# An antibody Fv against a Roseovarius DUF6894 family protein

An aspartate in one of the target's loops stood out in this site, because the starting antibody reached it with both a tyrosine and an arginine. The target was a DUF6894 family protein from Roseovarius, possibly a single domain of it. All structures and outcomes here were computed, and no experiment supports the predicted binding.

Target: MAHFYFDVNDGRKRSVDDYGVTYNIKDEAKQAAMRELSLIIRDDLPDGERANYVVTVRDETSTPIYVVMAAVMGESLLEYT

Starting Fv: VH: QVQLVQSGAEVKKPGSSVKVSCKASGGFQYNLRISWVRQAPGQGLEWMGWIKPSRDKRNYAQKFQGRVIITADESSNTAYMELNSLKSEDTAVYYCAKHDYLPSDDGGGHYGRAIQIWGQGTMVTVSS VL: DIVLTQTPLSLPVSLGDQASISCRSSQSLLDSFGNINLHWYLQKPGQSPKLLIYKVSNRLSGVPDRFSGSGSGTDFTLKISRVEAEDLGVYFCSQVTDDYEVTFGAGTKLELK

Folding the sequences together gives this model.
Amino acid sequence: MAHFYFDVNDGRKRSVDDYGVTYNIKDEAKQAAMRELSLIIRDDLPDGERANYVVTVRDETSTPIYVVMAAVMGESLLEYT
Amino acid sequence: QVQLVQSGAEVKKPGSSVKVSCKASGGFQYNLRISWVRQAPGQGLEWMGWIKPSRDKRNYAQKFQGRVIITADESSNTAYMELNSLKSEDTAVYYCAKHDYLPSDDGGGHYGRAIQIWGQGTMVTVSS
Amino acid sequence: DIVLTQTPLSLPVSLGDQASISCRSSQSLLDSFGNINLHWYLQKPGQSPKLLIYKVSNRLSGVPDRFSGSGSGTDFTLKISRVEAEDLGVYFCSQVTDDYEVTFGAGTKLELK
Repeated sequence: MAHFYFDVNDGRKRSVDDYGVTYNIKDEAKQAAMRELSLIIRDDLPDGERANYVVTVRDETSTPIYVVMAAVMGESLLEYT
Repeated sequence: QVQLVQSGAEVKKPGSSVKVSCKASGGFQYNLRISWVRQAPGQGLEWMGWIKPSRDKRNYAQKFQGRVIITADESSNTAYMELNSLKSEDTAVYYCAKHDYLPSDDGGGHYGRAIQIWGQGTMVTVSS
Repeated sequence: DIVLTQTPLSLPVSLGDQASISCRSSQSLLDSFGNINLHWYLQKPGQSPKLLIYKVSNRLSGVPDRFSGSGSGTDFTLKISRVEAEDLGVYFCSQVTDDYEVTFGAGTKLELK
């Protein structure tokens, strides 16, 4: 069992996790970071054409051990037909 | 486990305002949404709105639009609900409550975005 | 706006009875992922509501199997196979939209005859 912290940078603001979550193994924390990112994308519509999200997992010594990122980009296309 | 601890009971006069606090003992995770729900004595539950502190996003129920202000302070892990222009029919217990934000394999949410964790409630009495 | 209509508003029972509570939605509760986010709560006197059933039919951990939820479309039912004293209180159905907008039914008071 180990304790992990999940920081989020949404391109505007860095949210630092001071409380963390306990998992049985490190791989569970990596999966949780991926799932957290998917929820951010689902729930947080970009205000503009681009958004970048970074979730960083830190261990109990505050050492980053895993990072997962996503970019959302939209672009208008010219109409020719 | 996250617990939501609310401020104490208040007695208010008609026309005044009330501000109820709600502290999250587990802190404010990025995906946290907190709703406010009220219940008049002997009556049902009435959703007032939610806040997502990380994005500073809010949504208010139509009935309360213009009278309710929901805010949060991430540094203190505390959400607030302020209700203005109080009337006697605003006498109720006011709850803060945390939504489910666990993802599911299909992306829809493990507990269907259900309100899972409720504060203990704050009685607000509006009387002349 | 989504309206949830609960019937009955009061349900007098004897201990050991079966109980059935209806919740009807004014419109489909299907979300963008194909889930129906209809939930059931029990509020005992002097307490905050507690989640019992989520997504129509799923019991939350620790909820006895005498509680069952069912339904489809706009019609949903909570059943208690054998009512116990600890089951008395007010039951609410609830829905949550994709944008976390919440509706509650008016409640059904399960009380002794």

Numbering runs sequentially along each chain. Binder residues carry VH or VL, and unprefixed residues belong to the target.

That aspartate was D10. VH Y30 hydrogen-bonded to it and to D44 while resting against V8, S15 and I40, and VH R55 formed a salt bridge with it. Further salt bridges joined VH R33 to D43, VH K52 to D44 and VH E74 to K13. Along the target's helix, VH P103 met R35 and VL F33 met R42.

## The D10 loop and the neighbouring helix

Trial 1 made VH S54D/R55H in CDR-H2. Provided both were present, the hold on the target was predicted to loosen. VH S54 had made a backbone hydrogen bond to K13, and VH R55 had paired with D10 and leaned on D44, despite the like charge of R12 nearby. The variant could not be placed reliably. Adding an acid and removing a positive charge plausibly suited this acidic patch poorly, though the effects were not separable.

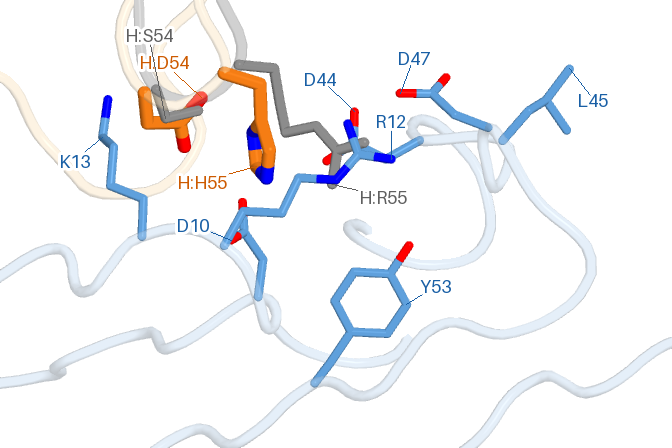
VH S54D/R55H laid onto the earlier pose near D10, R12, K13 and D44, with old side chains gray, new ones orange and target residues blue. Only one of the repeated predictions is pictured each time, with dashes for its possible hydrogen bonds; only those that persist from model to model count as bonds in the text.

Trial 2 introduced VH N31Y in CDR-H1. This binder was expected to bind less avidly than the starting design. The asparagine had rested against L39, and with tyrosine no dependable pose emerged. A ring can suit a leucine surface, but this one may have been too bulky for the space.

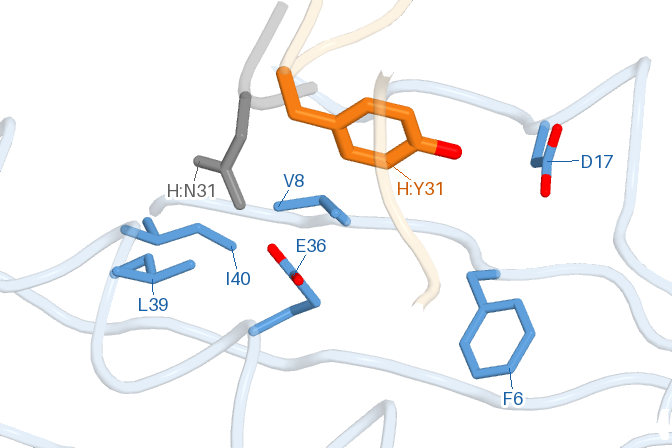
VH N31Y with E36, L39 and I40.

Trial 3 put a smaller ring there, VH N31H. Upon this mutation, the complex was predicted to form less readily. The pose was again uncertain, so nothing could be identified as replacing the L39 contact. The starting design remained the best design so far.

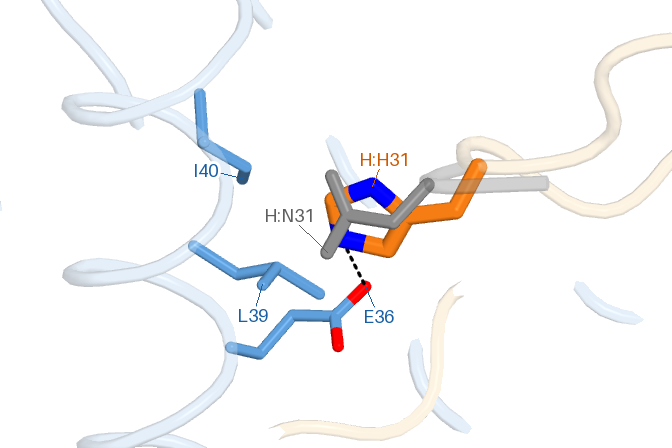
VH N31H beside E36, L39 and I40.

## CDR-H1 and CDR-H2, from Y19 to K13

Trial 4 tested VH G26Y in CDR-H1. Its predicted effect was a large improvement. Glycine had only grazed Y19, whereas tyrosine lay against both D18 and Y19. Elsewhere, VH Q3 gained a hydrogen bond to Y19, the VH G27 backbone bonded to D18, and VH D105 settled against R35. The ring probably covered loop surface that glycine had left open. This variant became the best design so far, and VH Y26 was carried forward.

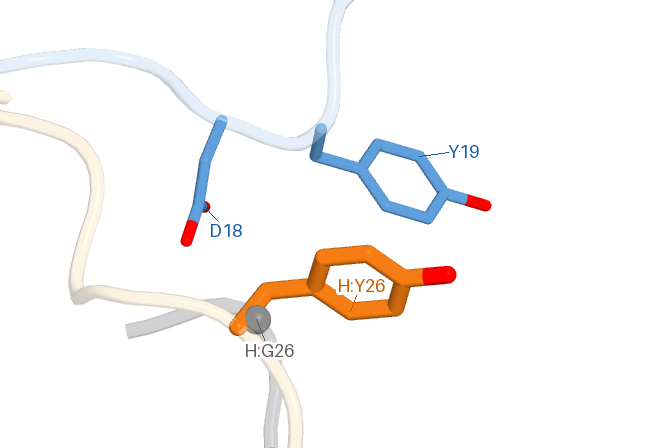
VH G26Y with D18 and Y19, the old binder laid onto the new pose.

Trial 5 combined VH Y30K/N31T. With this pair, the modelled hold loosened sharply. VH Y30 had covered V8, D10, S15 and I40 and hydrogen-bonded to D10, while VH N31 now only skimmed the helix. No trustworthy pose remained. Lysine could complement D10 in charge but lacks a broad ring, a likely cost, although the threonine may also have contributed.

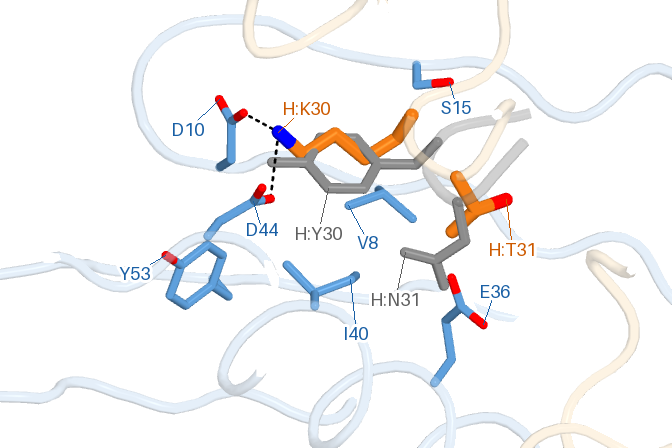
VH Y30K/N31T among V8, D10, S15, E36 and I40.

Trial 6 made the conservative mutation VH R55K. The variant was expected to bind less avidly than the best design so far. In that design, arginine formed salt bridges with D10, D44 and D47. Lysine still touched D44 and sat near R12, but kept only the bridge to D10, and the VH Q3 bond to Y19 disappeared. Arginine's wide guanidinium group seemed better able to span clustered carboxylates.

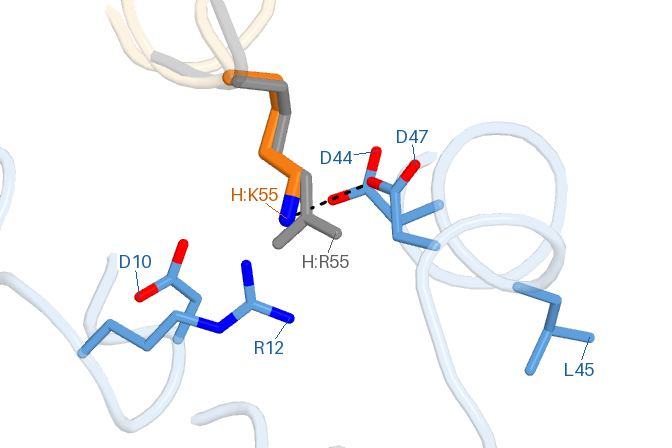
VH R55K with D10, R12, D44 and D47.

Trial 7 introduced VH S54E. Upon this change, the complex was predicted to form far less readily. Serine had bonded to K13 through the backbone, and the glutamate variant had no reliable pose. An acid beside a lysine looked attractive in principle, but the model offered no evidence of such a pairing.

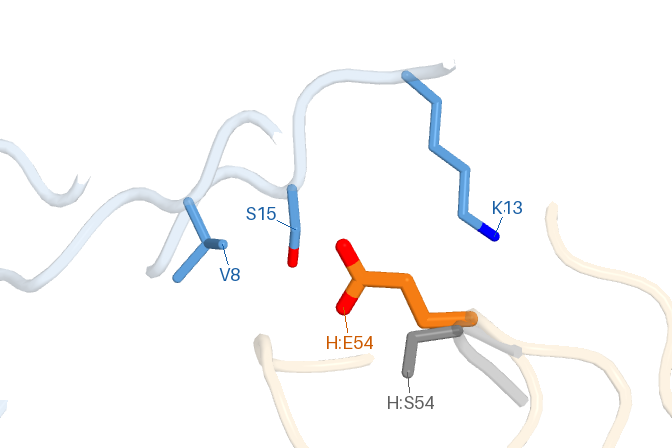
VH S54E laid onto the earlier pose, with V8, K13 and S15.

Trial 8 paired VH N31G/L102F, the latter in CDR-H3. The computed verdict was a severe impairment. Phenylalanine pressed against V21, which leucine had merely brushed, while glycine gave up the asparagine's light contacts with the helix. VH Y26 lost D18, VH Q3 lost its bond to Y19, and VH D105 left R35. The local hydrophobic gain apparently did not offset these losses, and neither mutation could be blamed alone.

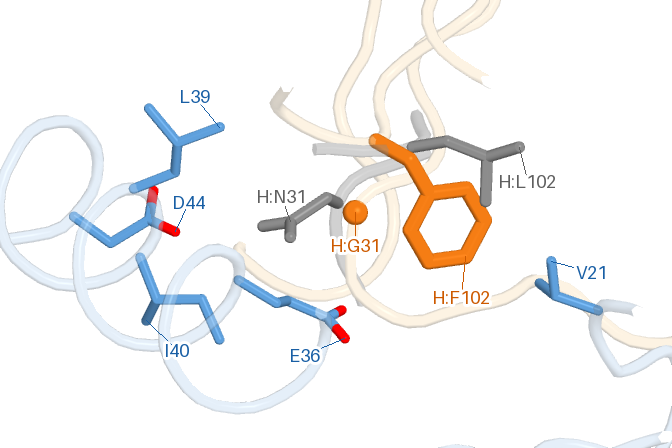
VH N31G/L102F with V21, E36, L39 and I40.

Trial 9 exchanged rings in CDR-H1 with VH Y26W/Y30H. Provided both were in place, the hold was predicted to weaken. Tryptophan kept Y19 but not D18. Histidine stayed against V8, D10 and I40, but lost S15 and hydrogen-bonded to D44 instead of D10. VH V2 gained contact with Y19, while the VH Q3 bond and the VH D105 contact vanished. Aromatic character alone seemed insufficient at one or both positions.

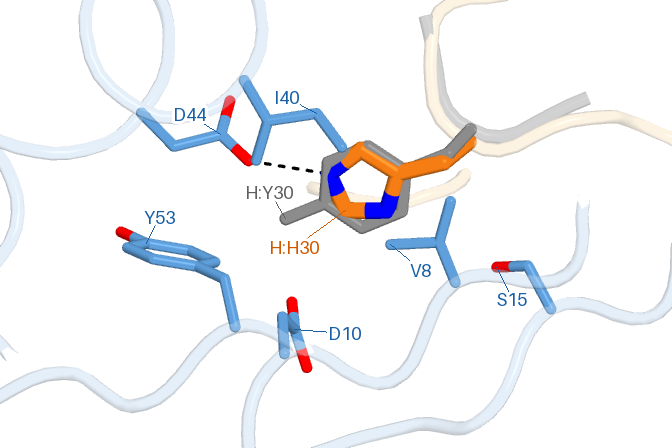
VH Y30H with V8, D10, S15, I40 and D44.

Trial 10 made VH Q29N/P53R. This binder was expected to bind much less avidly than the best design so far. The asparagine gained a hydrogen bond to D17, where glutamine had made only glancing contact. The arginine found no lasting partner, whereas proline had grazed K13. Meanwhile VH Y26 and VH Q3 lost Y19, and VH G27 lost its bond to D18. Loosening at that target loop probably outweighed the new bond.

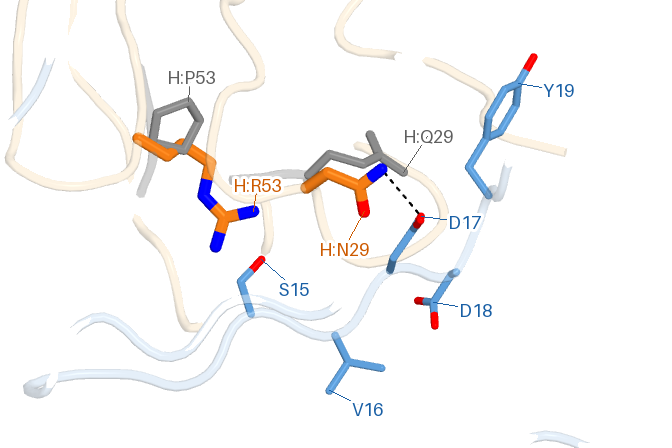
VH Q29N/P53R with S15, D17, D18 and Y19.

Trial 11 tested VH S54D alone. Upon this mutation, the modelled complex formed far less readily. As with glutamate, a pose anchored by the backbone bond to K13 gave way to an uncertain one. The aspartate was therefore unfavorable in this background even with VH R55 intact.

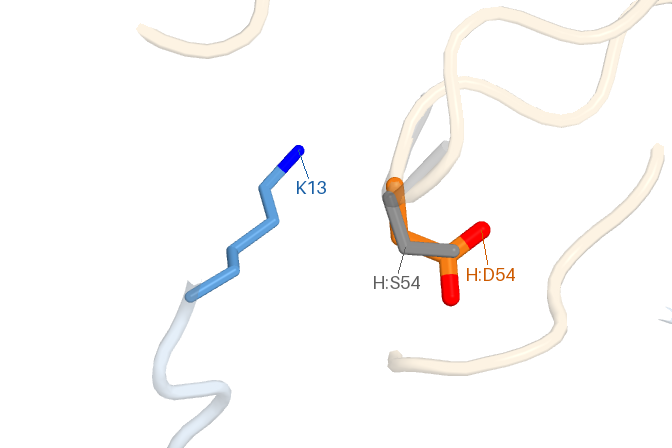
VH S54D beside K13.

Trial 12 joined VH Y26P with VL F33G in CDR-L1. The predicted result was a major impairment. Proline touched Y19 but not D18, glycine abandoned the phenylalanine's contact with R42, and the binder shifted. The VH Q1 backbone and VH Q29 reached Y19, and VH N31 bonded to E36, but the VH Q3 and VH G27 hydrogen bonds were lost. VH R55 also moved away from R12. Removing rings from both edges of the site plausibly cost more than this rearrangement recovered.

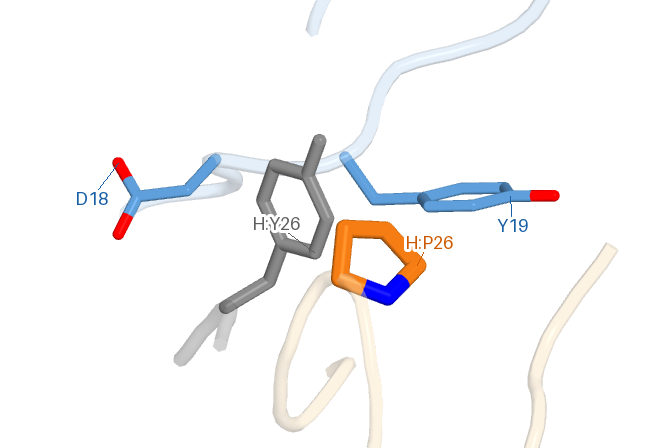
VH Y26P with D18 and Y19.

Trial 13 made VH S54G. With glycine present, the hold was predicted to loosen greatly. The backbone bond to K13 survived. Farther away, VH Y26 lost D18 and VH Q3 lost its bond to Y19, which VH V2 now touched. The local contacts did not explain so large a drop. Since glycine and both acids fared badly, serine may have supported the shape of CDR-H2.

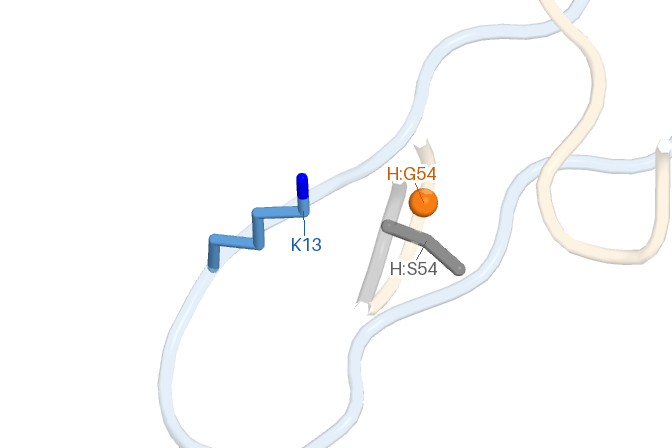
VH S54G beside K13.

## The helix face and the loop at D17 to Y19

Trial 14 introduced VH P103D in CDR-H3. The variant was expected to bind about as avidly as the best design so far. Proline had lain against R35 and E36, whereas aspartate lay against L39 and made no salt bridge to R35. VH Q29 reached D17, and VH Y101 bonded to D17 and met V21, but VL F33 lost R42. Gains and losses appeared to cancel, and proline was retained.

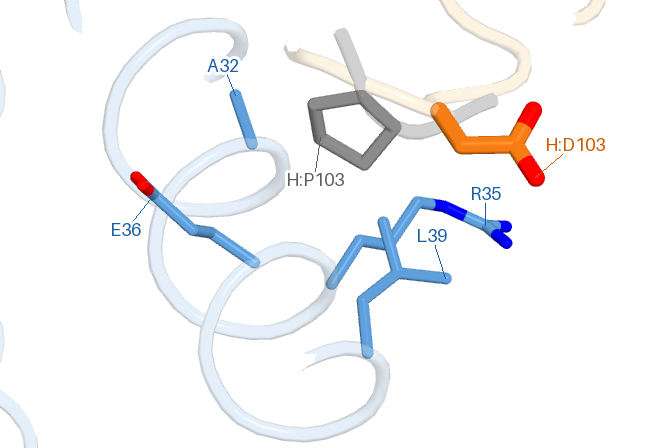
VH P103D with A32, R35, E36 and L39.

Trial 15 combined VH G109Y in CDR-H3 with VL F33Y. Upon these mutations, the complex was predicted to form more readily. Glycine had made no steady contact, but VH Y109 rested on L39 and hydrogen-bonded to D43. VL Y33 kept the ring against R42. VH V2 gained Y19, while the VH Q3 bond and the VH D105 contact with R35 dropped out. Tyrosine's ring and hydroxyl plausibly suited a leucine next to an aspartate, although neither mutation was tested alone. Both were carried forward in the new best design so far.

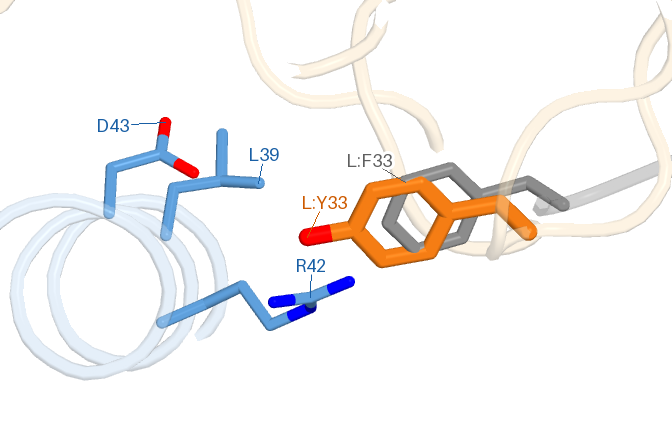
VL F33Y with L39, R42 and D43.

Trial 16 made VH Y26G/N31Y. The computed effect was a large impairment. Glycine surrendered D18 and Y19, while the new tyrosine lay against E36 and I40, which asparagine had only skimmed. The pose moved, the backbone bonds from VH G27 to D18 and VH S54 to K13 broke, and VH P103 traded R35 for V21. This agreed with the earlier single mutations, which had favored tyrosine at VH 26 and disfavored it at VH 31.

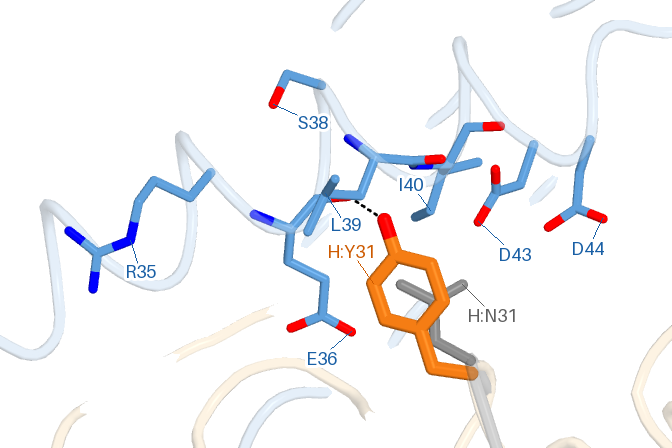
VH N31Y with R35, E36, L39 and I40.

## The whole interface

The overall best was the design from trial 15, carrying VH G26Y/G109Y and VL F33Y. It was predicted to bind far better than the start, with a confidently modelled interface. Its final model also showed VH D105 in a salt bridge with R35 and VL S32 hydrogen-bonded to R42, while VH R55 only rested against D44, so individual polar contacts deserved some caution.

Final Fv: VH: QVQLVQSGAEVKKPGSSVKVSCKASYGFQYNLRISWVRQAPGQGLEWMGWIKPSRDKRNYAQKFQGRVIITADESSNTAYMELNSLKSEDTAVYYCAKHDYLPSDDGGYHYGRAIQIWGQGTMVTVSS VL: DIVLTQTPLSLPVSLGDQASISCRSSQSLLDSYGNINLHWYLQKPGQSPKLLIYKVSNRLSGVPDRFSGSGSGTDFTLKISRVEAEDLGVYFCSQVTDDYEVTFGAGTKLELK

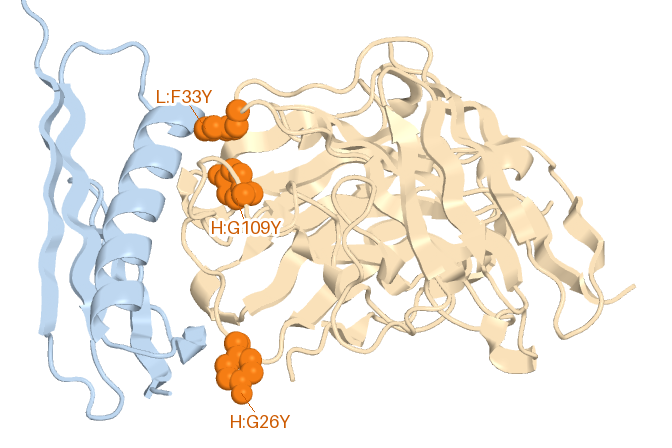
The final complex, with the target pale blue, the binder pale orange and side chains that differ from the start as orange spheres.

The predictions favored tyrosines spread across this mixed acidic and hydrophobic surface. VH Y26 against D18 and Y19 was the clearest gain, and VH Y30 covered V8 and I40 while bonding to D10. VH Y109 at L39 and D43 and VL Y33 at R42 were favored as a pair. In CDR-H2, the models preferred serine at VH 54 and arginine over lysine at VH 55, with salt bridges from VH K52 to D44 and VH E74 to K13 persisting. VH 103 accepted either proline or aspartate.

The predictions argued against rings at VH 31, acids or glycine at VH 54, and combinations that replaced VH Y26 or VH Y30. New contacts did not pay when they came with a weaker grip on D18 and Y19.